# Mutating a nanobody against a plant pentatricopeptide repeat protein

The target is a pentatricopeptide repeat-containing protein from rosids, possibly a single domain of it.

Target sequence: MYSQCGSVEGLIRVFGEMPDRNVLTWMALVNGLPVHGRIQEALRVSNEMRESGLRPDHITFCGVLVACSHGGLVAEGWQVFDRIENEYCMEPTVEHYGCMVDLIGRAGLIKETFEFVEKMPIRPNAVIWRTLLGES

Starting nanobody sequence: QVQLQESGGGLVQAGGSLRLSCAASGTVSSIYRVGWYRQAPGKERELVAGIISDGSTAYADSVKSRFTISRDNAKNTVYLQMNSLKPEDTAVYYCAAKLNYISVAKYWGQGTQVTVSS

Modelled complex:
Amino acid sequence: MYSQCGSVEGLIRVFGEMPDRNVLTWMALVNGLPVHGRIQEALRVSNEMRESGLRPDHITFCGVLVACSHGGLVAEGWQVFDRIENEYCMEPTVEHYGCMVDLIGRAGLIKETFEFVEKMPIRPNAVIWRTLLGES
Amino acid sequence: QVQLQESGGGLVQAGGSLRLSCAASGTVSSIYRVGWYRQAPGKERELVAGIISDGSTAYADSVKSRFTISRDNAKNTVYLQMNSLKPEDTAVYYCAAKLNYISVAKYWGQGTQVTVSS
């Protein structure tokens, strides 16, 4: 199992040694760390990206929301979701809404999850409906 | 319940200015965020600027430095000052309110037309 441990550990080390960190390197960490169970590190790296002034893209926000969902971090997830519009003037995508449905539903907040889907400003896709039904 | 009404749109020559107003009524003390959106013919609606209850603001890159969002709490009104207007700013402008950050529901105004002639 060295390849999985080595690959994420190697990525972290290279990132820390890079003199110029670009958005692709930040995205690789934010999206990769949750896959390897490194939830708190993913959130820390995401915050460092924010503090560095680099603009996250839609995929990076999905990675952070996935980390929140796996970690059960409902309040943090809402803050990240809110930043999409508030801090970056971006419109959340259906994928971001899907991440939030997963986060809220996994936390056992079933009534809140139904209200979220009912009131979201875009039409839920089939994935969102399957997630909601699986959680209920 | 929150109701929003936009005003201040109109026809202006390129390089000119307009100030849009978004007057809120109803349970206005519960408003967390007001955003200005615009939709040009044949285009998707886009977020232009927003202001939250603590006074923090954010702007789309296309309008940064030219547009300023502000709030007058005594009048329950949010303004969008639009300077150095360009023909590409031509759109219907809408304001929308969110009551708290843990909700996705938005309350929309009916929109006000802004037309920038060259």

Residues are numbered sequentially along each chain, without an antibody numbering scheme. The site is largely helical. The target's acidic and polar residues D82, E85, N86 and E87 face all three binder CDRs and part of the framework. Nearby, target W78, F81, Y97, F116, K119, M120 and P121 offer aromatic and aliphatic surface to CDR3.

All structures and binding effects described here are computed, not measured. Each candidate is made from the best design so far, the incumbent, and compared with it.

## Y101->W

Y101->W in CDR3 is predicted to weaken binding greatly. The tyrosine lies against target W78 and D82, whereas the tryptophan candidate cannot be placed reliably. The larger indole may not fit there, though without a dependable structure this is only an inference.

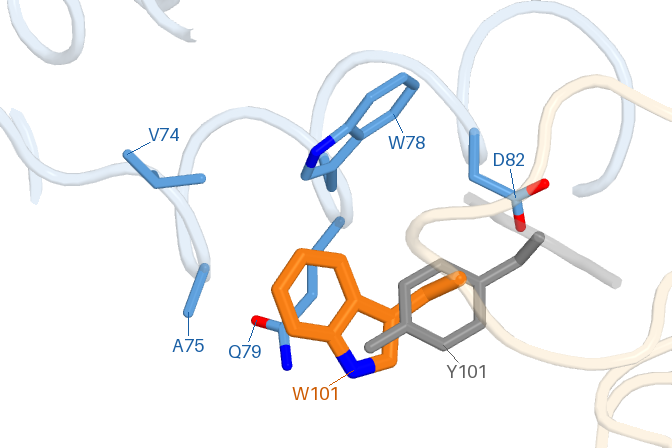
Y101->W is shown with target V74, A75, W78, Q79 and D82; in the close-ups, old side chains are gray, new ones orange and target residues blue. Here and below, any dashes link polar atoms that lie close in one sampled model; the description keeps to bonds found in a majority of the models.

## Y32->F

The CDR1 mutation Y32->F ranks far lower. Binder Y32 rests against target D82 and hydrogen-bonds to D82 and N86; with phenylalanine, the binding mode becomes uncertain. Since only a hydroxyl is removed, that group probably anchors the ring to this polar surface.

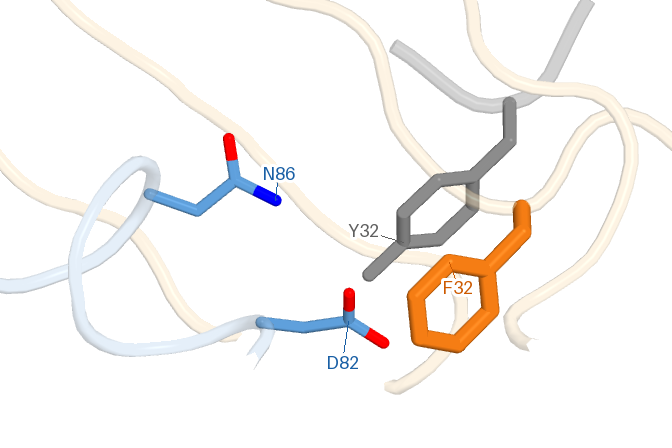
Y32->F is shown with target D82 and N86.

## A58->S

Computed binding goes up with A58->S in CDR2. Serine keeps the alanine's contact with target E87 and adds a hydrogen bond to the backbone of target N86, although binder Y32 loses its bond to N86. A small hydroxyl seems well suited to reaching the main chain here. This candidate becomes the incumbent.

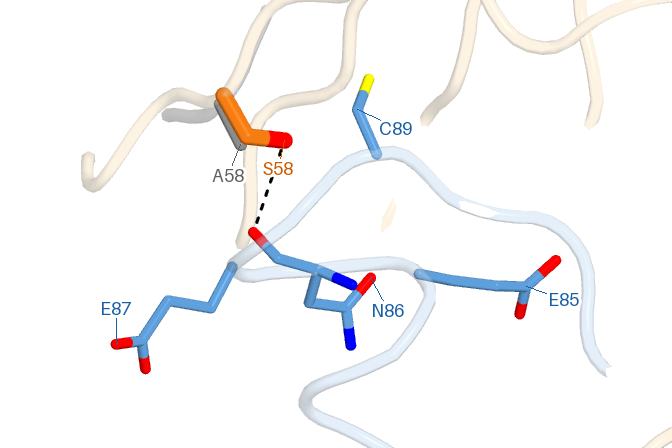
A58->S is shown with target E85, N86, E87 and C89.

## S58->G/Y101->S/S103->P/K106->R

This combination is computed to be strongly unfavorable, and no reliable complex emerges. It removes the CDR2 hydroxyl that bonds to target N86 and the CDR3 ring beside target W78. It also puts a rigid proline where S103 grazes W78, and replaces the lysine paired with target E85. The loss cannot be assigned to any one mutation.

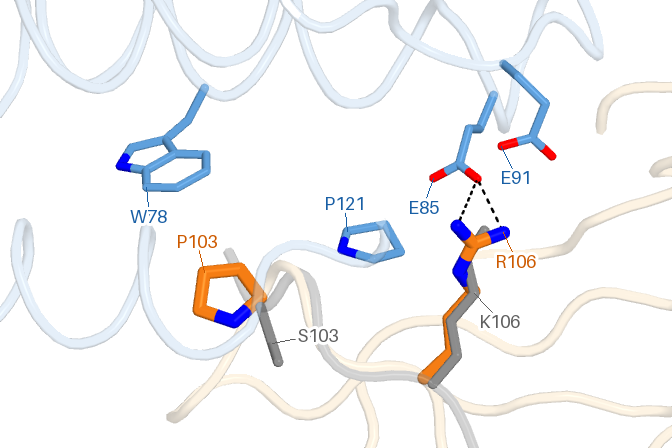
K106->R and S103->P are shown with target W78, E85, E91 and P121.

## Y32->R

Y32->R ranks far below the incumbent. Arginine might seem a natural partner for target D82, but the tyrosine's hydrogen bond and close contact give way to an uncertain binding mode. Together with the phenylalanine result, this suggests that neither a donor nor a ring is enough alone.

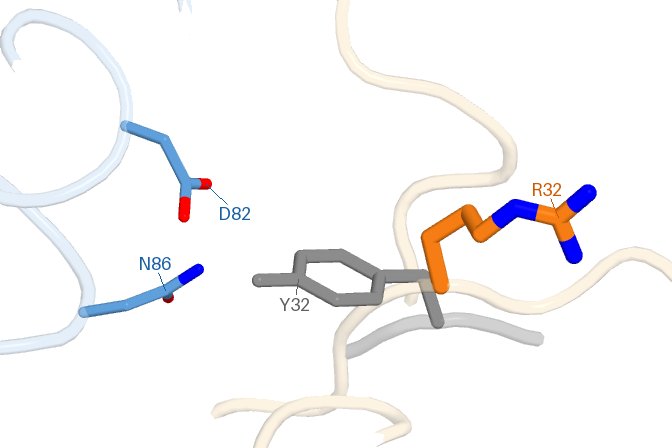
Y32->R is shown with target D82 and N86.

## R33->S/S58->A/Y101->M/I102->V

Together these mutations are predicted to be highly deleterious. They remove the side chains of binder R33 and S58, which hydrogen-bond to target N86, and alter both Y101 and I102, which lie against target W78. The candidate has no trustworthy placement, and the individual effects cannot be separated.

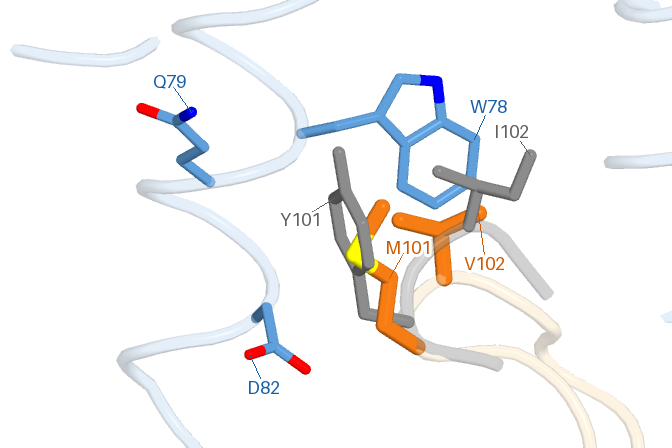
Y101->M and I102->V are shown with target W78, Q79 and D82, with the candidate laid onto the earlier design's pose.

## I102->R

I102->R in CDR3 is predicted to strengthen binding. Both side chains contact target W78, but arginine can lay its long chain and cationic end against an indole, which may explain the gain. Elsewhere, binder Y32 regains its hydrogen bond to target N86, and S58 adds one to the backbone of target E85. The new incumbent carries S58 and R102.

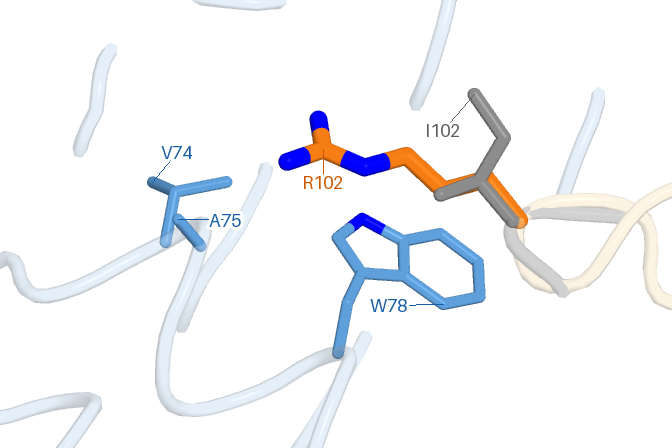
I102->R is shown with target V74, A75 and W78.

## A105->E

A105->E in CDR3 is predicted to be neutral. Glutamate keeps the alanine's contact with target K119 and adds a salt bridge to it. Binder R33 gains contact with target E85, while framework Y37 and L47 lose touch with target E91. An exposed ion pair often barely repays the cost of shedding water, which may apply here. The incumbent stays.

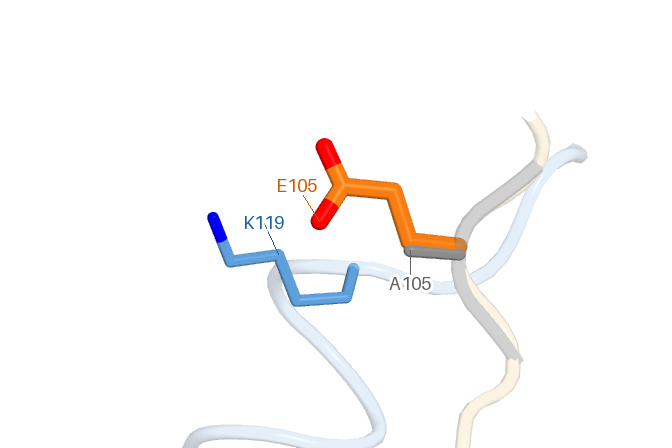
A105->E is shown with target K119.

## I52->L/S58->V/Y59->A/V104->I

Computed binding falls sharply with this set. In CDR2, L52 still touches target N86, and position 59 still only brushes target C89. V58 contacts both but cannot make the serine's hydrogen bonds to the backbone. In CDR3, I104 keeps the valine's neighbors and adds target F81. Binder Y32 loses its bond to N86, and Y37 and L47 part from target E91. The lost hydrogen bonds are a plausible cause, but no mutation is isolated.

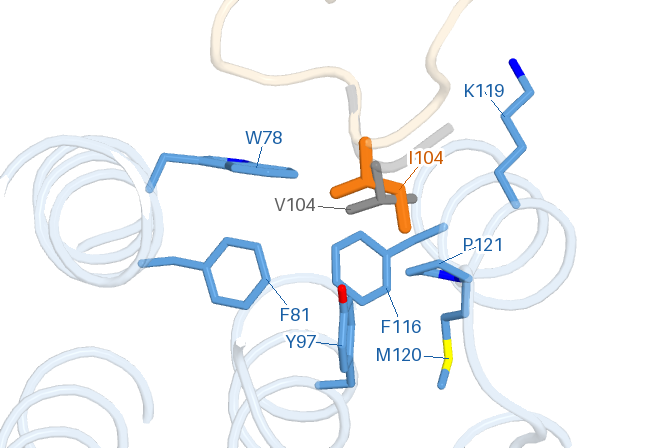
V104->I is shown with target W78, F81, Y97, F116, K119, M120 and P121.

## I52->Y

The CDR2 mutation I52->Y is computed to be very unfavorable. Tyrosine keeps the isoleucine's contact with target N86 and even hydrogen-bonds to its backbone. However, binder Y32 loses its own bond to N86, and Y37 and L47 lose contact with target E91. The bulky ring may shift the nanobody, so that a local gain costs more elsewhere.

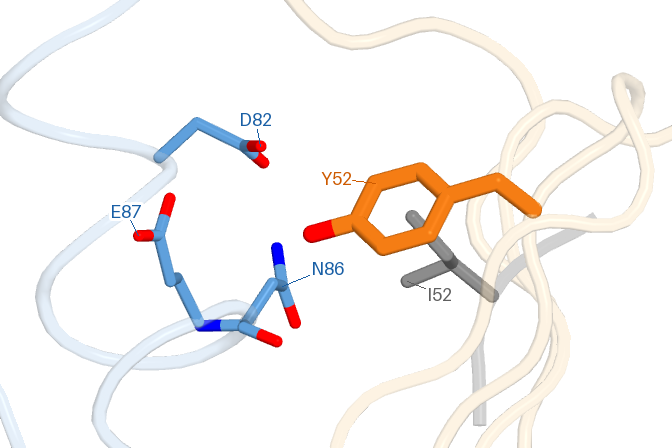
I52->Y is shown with target D82, N86 and E87.

## A105->S

A105->S leaves computed binding essentially unchanged. Serine makes only faint contact with target K119, and binder Y37 loses contact with target E91. With alanine, glutamate and serine ranking alike, position 105 appears tolerant. The incumbent is retained.

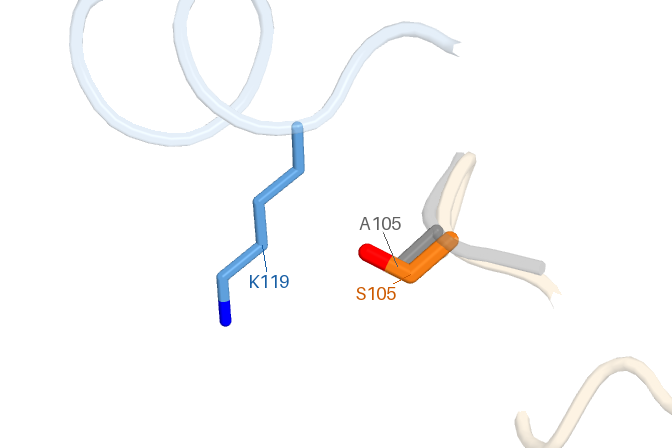
A105->S is shown with target K119.

## S53->N/Y59->V/N100->G/A105->E

This candidate ranks higher and becomes the incumbent. Positions 53 in CDR2 and 100 in CDR3 make no consistent target contact before or after, and position 59 still only skims target C89. E105 again forms a salt bridge with target K119. Binder R33 and K106 gain contact with target E85 and P121, respectively, while the Y32 bond to target N86 and the framework contacts with target E91 disappear.

Because A105->E alone is neutral, its salt bridge is unlikely to be the whole explanation. The other mutations might alter loop shape, but the contacts do not reveal the cause.

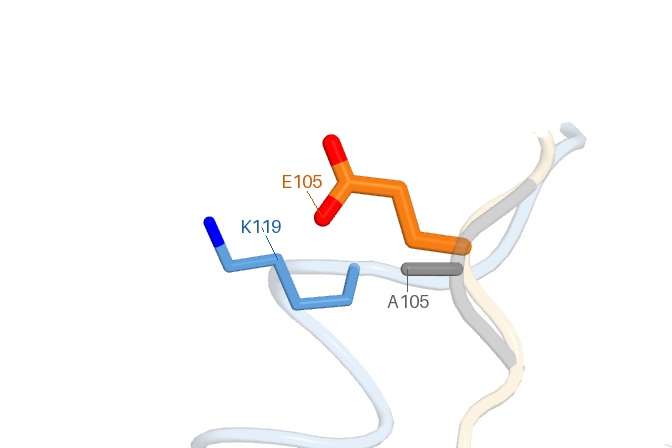
A105->E is shown with target K119.

## V59->H

V59->H ranks level with the incumbent and is not adopted. Like valine, histidine scarcely reaches target C89, so this CDR2 side chain probably contributes little directly.

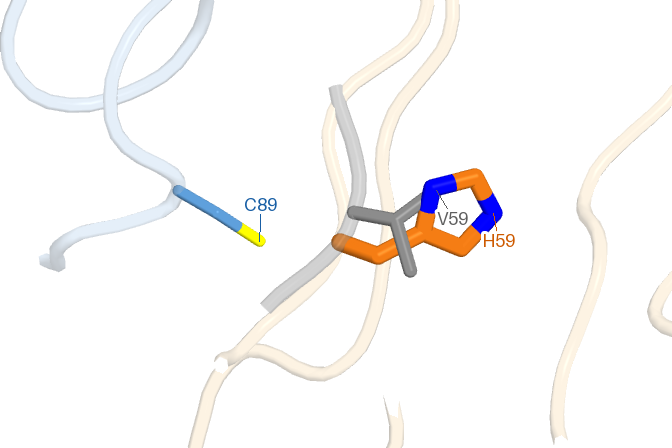
V59->H is shown with target C89.

## Y32->W

Computed binding goes down with Y32->W. The tyrosine's hydrogen bond and close contact with target D82 are replaced by glancing contact with D82 and N86. Tryptophan offers both a ring and a donor, but apparently in an unsuitable geometry.

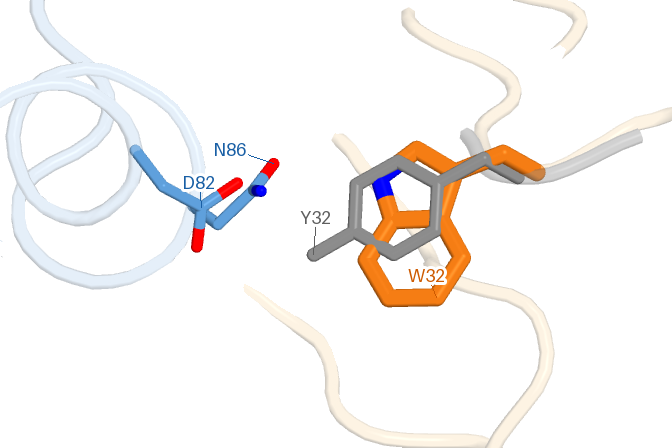
Y32->W is shown with target D82 and N86.

## S58->D

S58->D is predicted to be deleterious. Aspartate touches target N86 and C89 but loses the serine's hydrogen bonds to the backbone of E85 and N86. A carboxylate cannot donate to backbone carbonyls, and nearby target E85 and E87 may also repel it.

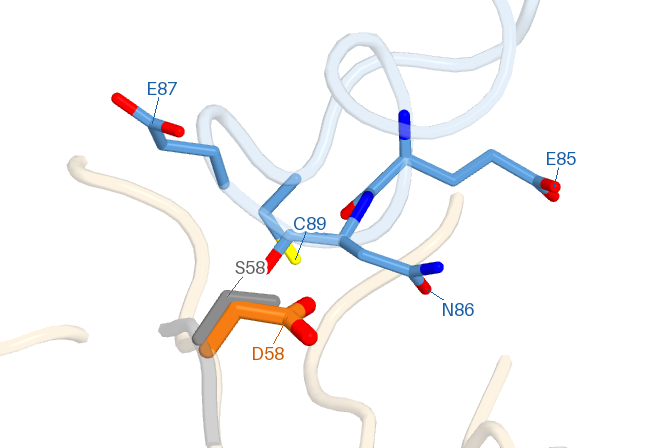
S58->D is shown with target E85, N86, E87 and C89.

## R33->S

R33->S in CDR1 has a neutral predicted effect. The arginine forms a salt bridge with target E85 and a hydrogen bond to N86, whereas serine only grazes N86. Binder V104 also loses contact with target Y97, and K106 its salt bridge with target E91. Renewed contact of Y37 and L47 with E91 may compensate. The incumbent keeps R33.

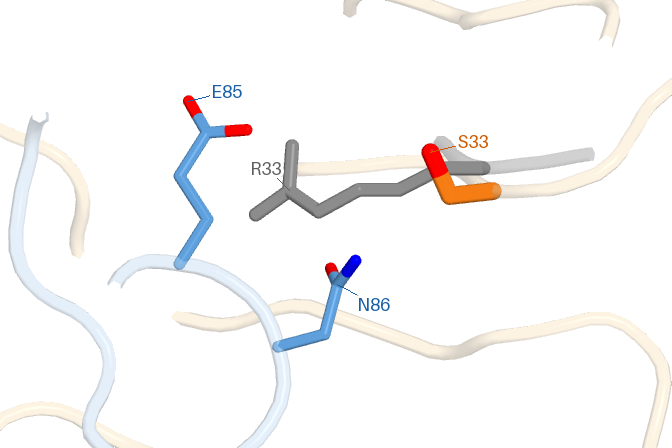
R33->S is shown with target E85 and N86.

## The resulting design

The best design carries S53->N/A58->S/Y59->V/N100->G/I102->R/A105->E. It ranks far higher than the starting nanobody, and its predicted interface is moderately confident.

Final sequence: QVQLQESGGGLVQAGGSLRLSCAASGTVSSIYRVGWYRQAPGKERELVAGIINDGSTSVADSVKSRFTISRDNAKNTVYLQMNSLKPEDTAVYYCAAKLGYRSVEKYWGQGTQVTVSS

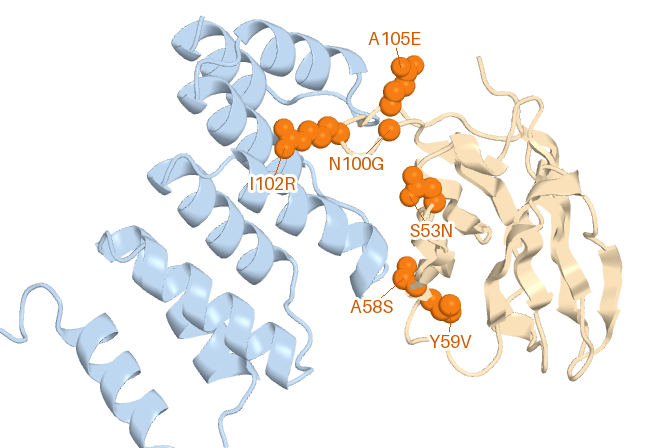
The whole final complex is shown with the target in pale blue, the binder in pale orange and side chains that differ from the start as orange spheres.

## What the predictions favor on this target

Along the polar stretch, the predictions favor well-placed hydrogen bond donors: tyrosine at binder position 32 for target D82, and serine at 58 for the backbone of target E85 and N86. Compact isoleucine at 52 is preferred to tyrosine. Binder K98 and K106 complement the acidic surface, and framework D61 pairs with target R55, but none of these is tested alone.

Beside target W78, the predictions favor keeping tyrosine at binder position 101 and choosing arginine over isoleucine at 102. Binder V104 supplies an aliphatic side chain to the patch formed by target W78, Y97, F116, K119 and M120, though its best size is unresolved. Binder positions 33, 59 and 105 tolerate the single mutations tried.

The changes to avoid are phenylalanine, arginine or tryptophan at 32, tyrosine at 52, aspartate or loss of the hydroxyl at 58, and tryptophan at 101. An added salt bridge or hydrogen bond does not by itself ensure better predicted binding, so each should be weighed against the contacts lost elsewhere.